# Tuning a nanobody against a bacterial HPt domain protein

The target is a bacterial HPt domain-containing protein. Its binding site is a largely nonpolar helical surface, with acidic residues and a short loop alongside.

Target sequence: MTDELPKKHLFTTMNYLLDLNHLRALEEISPGGETYKFMSELCILFLKDAPSAIQDLSKALVKGDIKAITQQSYRLKSMSSSLGATYMSDLCLQIERAMSEIDKDMALARTLGEQLKDAFLVTRDQVQAYVAQLPKPK

Starting nanobody: EVQLVESGGGLVQPGGSLRLSCTASGMIPSINLMGWYRQAPGNQRELAATIFGGFGGVYADSVKGRFTISRDKNTVYLQMNSLKPEDTAVYYCHLRYNGSNERLLEYWGQGTQVTVSS

This is the structural model for those sequences.
């Protein structure tokens, strides 16, 4: 047993970053038995579009643009939850909640936005590892 | 019971554009695929484009850059630009999800003809 963290915590943390059960459900509905192609293209789309959404969200947070913050948080939440990126999805949900209160908590939203940048980097690594382990065709 | 209602299609000249739409009626699980398959005469039905969740579309190589799939709730759209004679086919709306007991369920529209000819 590794001595720094319990193995259960490591597995829980990894599943929270990227939910493998969710990804398995997506594999089951892959078109025409082309699981590798379908799943790799979904992951490529996430890896391409999430940084764009994070950049747009960061710009909106600097400006204090409530509508843009809400729009980009929803966009990113949708991509994240659809792929099983639960930690990123939860951070986006918290930003939406901070913007939906009567007294907007901009300081919290900005803190969550910084955490979201870091969350993407570790989630990206998990997505890339997942794709690397997909069974290749033939 | 799920039903797919398609619209669009028709005859167009090369370089032209068409927009297809399809609405799924009924209750469907959140993890599902909607999209478009096409079948040219004498060929097998093939995926043209599909869309999942908050992502952009996944496309066959032959249509990338020319076709755009989008989705609003249970309605999926296929914008077809720069059409070529090779795009002539019957286009079928497709819905796919894993039902109860891990059973794969697929639903197909009746098909709409797209003809690209001068």
């Amino acid at each position: 047993m590794t001595d720094e963290l319990p193995k259960k915590h490591l597995f829980t943390t990894m599943n929270y970053l990227l939910d493998l059960n969710h990804l398995r459900a997506l594999e089951e509905i892959s078109p025409g038995g082309e699981t590798y192609k379908f799943m790799s293209e979904l992951c490529i789309l996430f890896l391409k579009d999430a940084p764009s959404a994070i950049q747009d969200l960061s710009k909106a947070l600097v400006k204090g643009d409530i509508k843009a913050i809400t729009q980009q948080s929803y966009r990113l939440k949708s991509m994240s939850s659809s792929l099983g990126a639960t930690y990123m999805s939860d951070l986006c949900l918290q930003i939406e909640r901070a913007m939906s209160e009567i007294d907007k908590d901009m300081a919290l939203a900005r803190t969550l936005g910084e955490q979201l940048k870091d969350a993407f980097l570790v989630t990206r690594d998990q997505v890339q590892a997942y794709v690397a382990q997909l069974p290749k065709p033939k | 019971e799920v039903q797919l209602v398609e619209s669009g299609g028709g005859l167009v000249q090369p370089g032209g554009s068409l927009r297809l739409s399809c609405t799924a009626s009924g209750m469907i699980p959140s993890i599902n695929l909607m999209g478009w398959y096409r079948q040219a005469p004498g060929n097998q039905r093939e995926l043209a484009a599909t869309i999942f969740g908050g992502f952009g579309g996944v496309y066959a190589d032959s249509v990338k850059g020319r076709f755009t799939i989008s989705r609003d709730k249970n309605t999926v759209y296929l914008q077809m630009n720069s059409l070529k004679p090779e795009d002539t086919a019957v286009y079928y709306c497709h819905l796919r999800y894993n039902g109860s007991n891990e059973r794969l369920l697929e639903y197909w529209g009746q098909g709409t003809q797209v003809t690209v000819s001068s």

Residues are numbered sequentially along each chain, not by an antibody scheme. All structures here are computed, so every effect on binding is a prediction rather than a measurement. Each round mutates the working design, the best nanobody so far, and is judged against it.

## Around the target's F38 and E41

Round 1. In CDR1, L33 rests against target I29, P31 and F38. What does L to Q at position 33 do?

Result: It is predicted to diminish binding sharply, and no reliable pose emerges. A polar amide probably suits this nonpolar patch poorly.

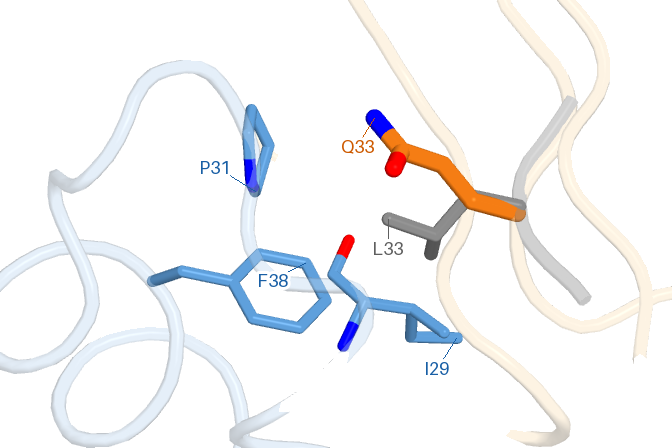
L to Q at position 33, overlaid on the earlier pose, with the old side chain gray, the new one orange, and target I29, P31 and F38 blue. In every panel, a dashed line is a polar contact in that particular model; the discussion ignores those that don't recur across predictions.

Round 2. In CDR2, V58 touches target E41. How does V to I at position 58 fare?

Result: The mutation is predicted to boost binding and joins the working design. I58 touches target F38 as well as E41, so its extra carbon likely fills spare room.

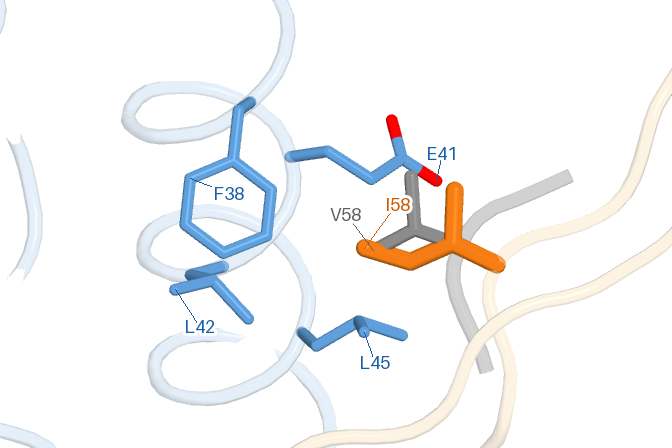
V to I at position 58, with target F38, E41, L42 and L45.

## Along CDR3

Round 3. The binder's L105 makes no lasting target contact. Does L to E at position 105 matter?

Result: Predicted binding is essentially unchanged, and L105 stays. Glutamate finds no steady partner either. Elsewhere, binder I58 gains target L42, while binder L104 loses target I29.

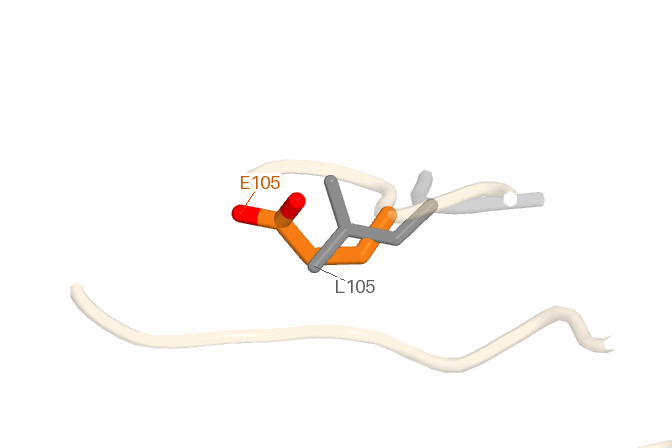
L to E at position 105, with no target residue near enough to show.

Round 4. The binder's Y97 only grazes target I29. What follows from Y to V at position 97?

Result: Valine is predicted to diminish binding. It grazes I29 too, so the contacts offer no explanation. Perhaps the ring helps shape CDR3.

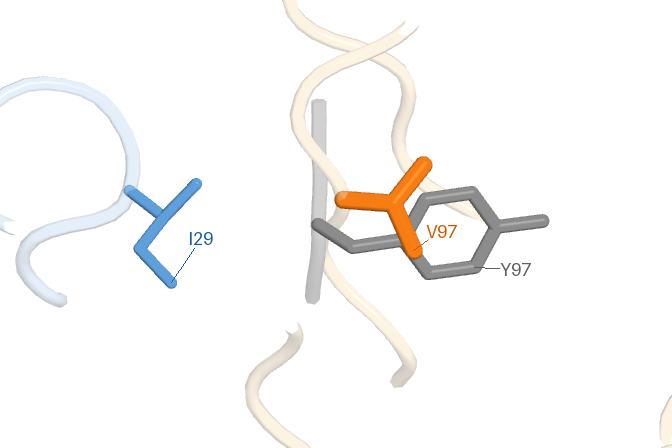
Y to V at position 97, with target I29.

Round 5. The binder's R96 lies against target I29 and hydrogen-bonds to the backbone of I29 and S30. What about R to P at position 96?

Result: Predicted binding diminishes, and the nanobody cannot be placed with confidence. Proline cannot donate those hydrogen bonds and may also distort the binder's backbone.

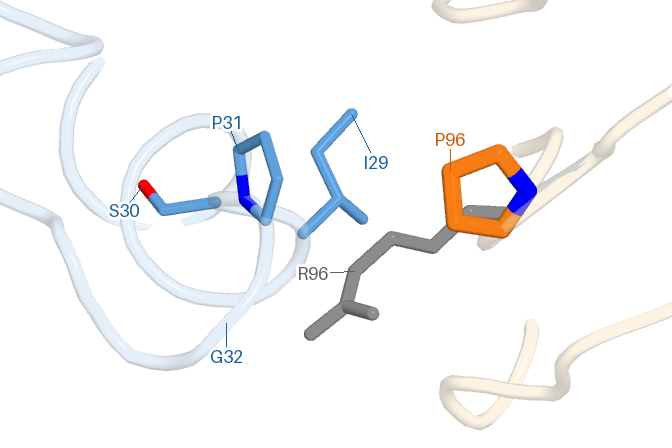
R to P at position 96, overlaid on the earlier pose, with target I29, S30, P31 and G32.

## Across CDR2 and CDR3

Round 6. In CDR2, F52 contacts target L26, L42 and S82. What happens with F to M at position 52?

Result: Methionine is predicted to boost binding and is carried forward. It keeps the same partners, while a backbone hydrogen bond to target S82 moves from binder G54 to G53. A flexible nonpolar chain may let the loop settle better than a rigid ring does.

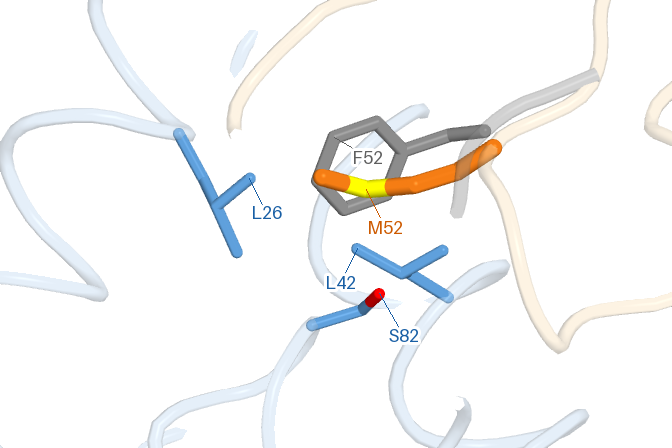
F to M at position 52, with target L26, L42 and S82.

Round 7. The binder's R96 now touches target I29 and hydrogen-bonds to its backbone. How does R to G at position 96 compare?

Result: Binding is predicted to diminish greatly, with no dependable pose. Removing the side chain removes its packing and hydrogen bonding, and may loosen CDR3.

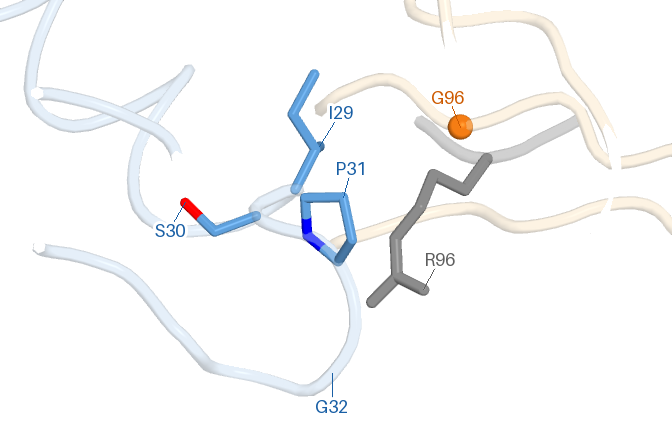
R to G at position 96, with target I29, S30, P31 and G32.

Round 8. The binder's I58 sits against target F38, E41 and L45. What is the effect of I to K at position 58?

Result: Lysine is predicted to diminish binding. It forms a salt bridge with target E41 but approaches the positive target K37, and binder F55 loses target S82 and L83. Repulsion and lost packing probably outweigh the new charge pair.

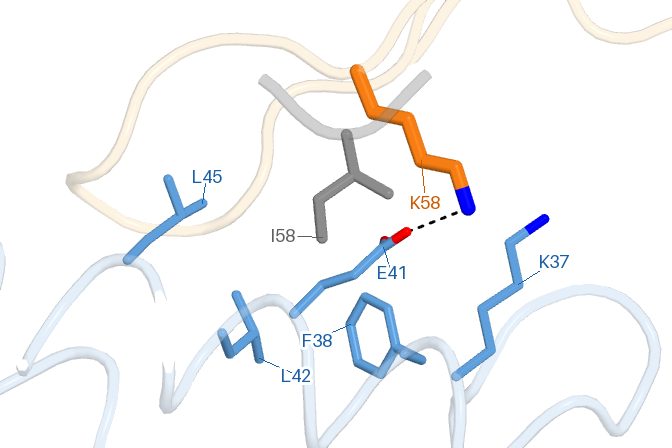
I to K at position 58, with target K37, F38, E41 and L45.

Round 9. In CDR3, N98 hydrogen-bonds to target E28. What does N to R at position 98 bring?

Result: The mutation is predicted to diminish binding, although R98 lies against E28 and forms a salt bridge with it. These contacts do not explain the loss; confining a long, charged chain may cost more than it returns.

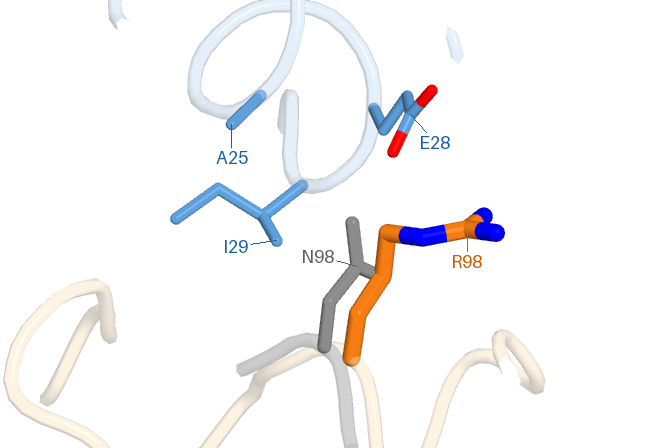
N to R at position 98, with target A25, E28 and I29.

Round 10. The binder's R96 still meets target I29 through packing and a hydrogen bond to its backbone. How does R to F at position 96 fare?

Result: Predicted binding diminishes steeply, and the pose is uncertain. Considered with proline and glycine, this suggests that bulk alone cannot replace arginine's long reach and hydrogen-bond donors.

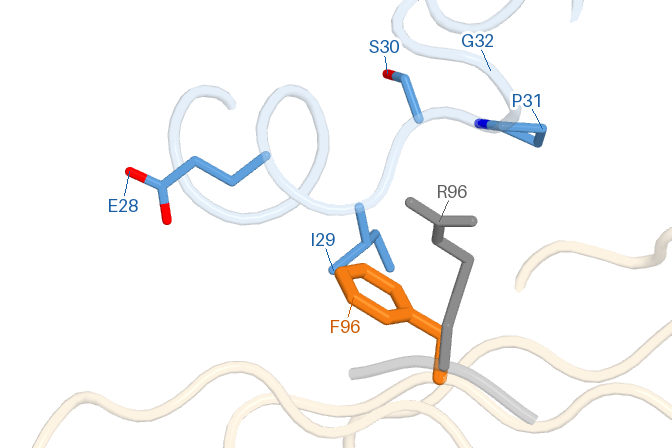
R to F at position 96, overlaid on the earlier pose, with target E28, I29, S30 and P31.

Round 11. The backbone of binder G53 hydrogen-bonds to target S82. What comes of G to D at position 53?

Result: Aspartate is predicted to boost binding and enters the working design. The same backbone bond persists, leaving the gain unexplained by contacts. Replacing flexible glycine may steady CDR2.

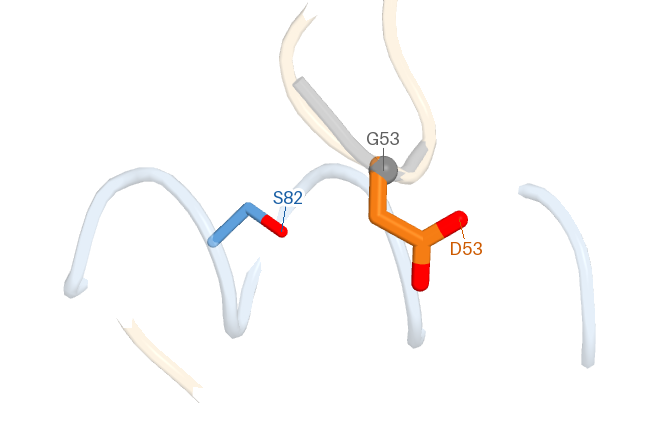
G to D at position 53, with target S82.

Round 12. The binder's Y97 brushes target I29. What does Y to F at position 97 do?

Result: This mutation is predicted to boost binding and is kept. Contact with I29 remains marginal, so the cause may lie within the binder. Given valine's result, the position seems to prefer an aromatic ring, ideally without the hydroxyl.

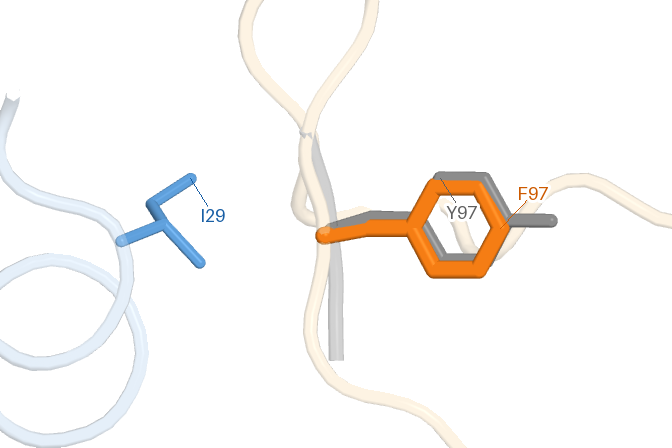
Y to F at position 97, with target I29.

Round 13. In CDR2, G57 scarcely reaches target L45. What happens with G to K at position 57?

Result: Lysine is predicted to diminish binding severely. It finds no lasting partner, and the nanobody shifts. Binder D53, D61 and L104 gain contacts with target S78, K37 and H22, respectively, but binder I31 loses target H22, A25 and L26. The earlier fit may depend on glycine's small size or backbone freedom.

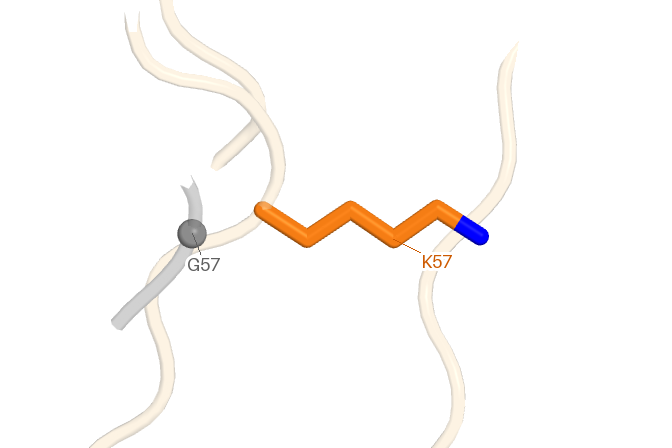
G to K at position 57, with no target residue near enough to show.

## Against the target's helices

Round 14. In CDR1, I31 nestles against target H22, A25 and L26. How does I to N at position 31 compare?

Result: Binding is predicted to diminish. N31 retains only L26, suggesting that a short polar side chain covers this surface less well.

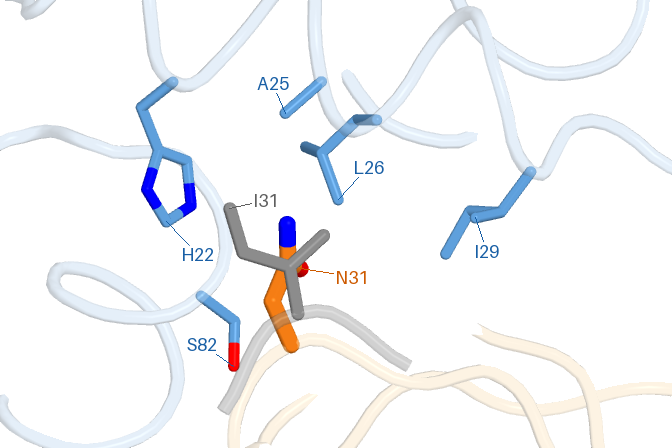
I to N at position 31, with target H22, A25 and L26.

Round 15. With binder I31 again on target H22, A25 and L26, what about I to R at position 31?

Result: Arginine is also predicted to diminish binding. It touches A25 and L26 and hydrogen-bonds to H22, while binder L47 gains target P31. Both replacements point to a preference for compact nonpolar packing here.

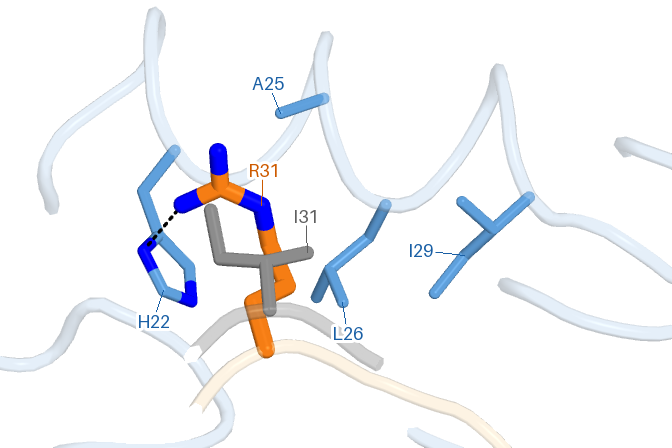
I to R at position 31, with target H22, A25, L26 and I29.

Round 16. In CDR2, F55 contacts target L42, L45, F46, M79, S82 and L83. What follows from F to V at position 55?

Result: Predicted binding diminishes. V55 reaches only L45, though binder L33 picks up target I29. Valine is probably too short to fill this hydrophobic pocket.

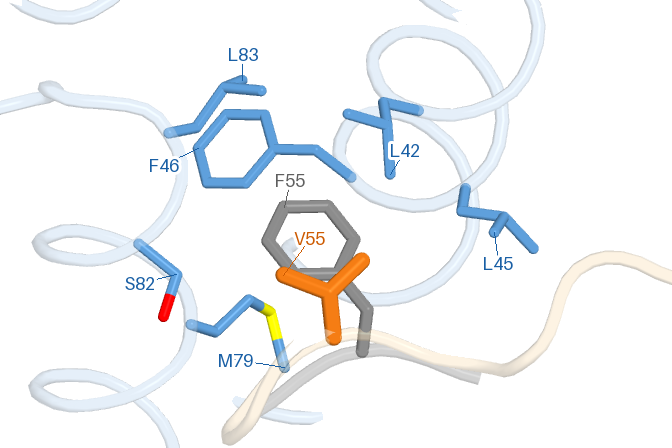
F to V at position 55, with target L42, L45, F46, M79, S82 and L83.

## The whole interface

The best design is the working design from round 12. It carries F to M at position 52, G to D at position 53, V to I at position 58 and Y to F at position 97. Together these are predicted to boost binding greatly over the start, with a confidently modeled interface.

Final nanobody: EVQLVESGGGLVQPGGSLRLSCTASGMIPSINLMGWYRQAPGNQRELAATIMDGFGGIYADSVKGRFTISRDKNTVYLQMNSLKPEDTAVYYCHLRFNGSNERLLEYWGQGTQVTVSS

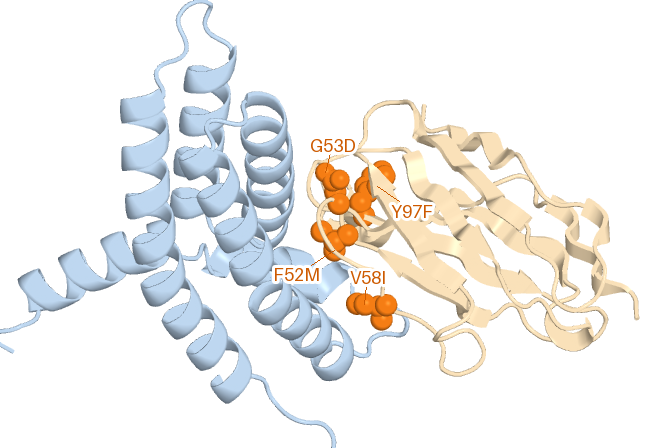
The final complex, with the target pale blue, the binder pale orange, and side chains that differ from the start as orange spheres.

The predictions favor well-fitted nonpolar side chains on the binder: a large ring at 55 for the pocket around target F46 and M79, methionine at 52 against target L26 and L42, isoleucine at 31 on target H22, A25 and L26, and leucine at 33 and isoleucine at 58 around target F38.

The favored polar contacts run from binder R96 to the backbone of target I29, from binder N98 to target E28, and from the backbone of binder D53 to target S82. Binder G57 and F97 are preferred despite making little contact.

By these predictions, a design should avoid polar replacements at 31 and 33, a small side chain at 55, lysine at 57 and the loss of R96. It should also avoid trading a good fit for a salt bridge: positive residues at 58 and 98 each pair with a target glutamate, yet both diminish predicted binding.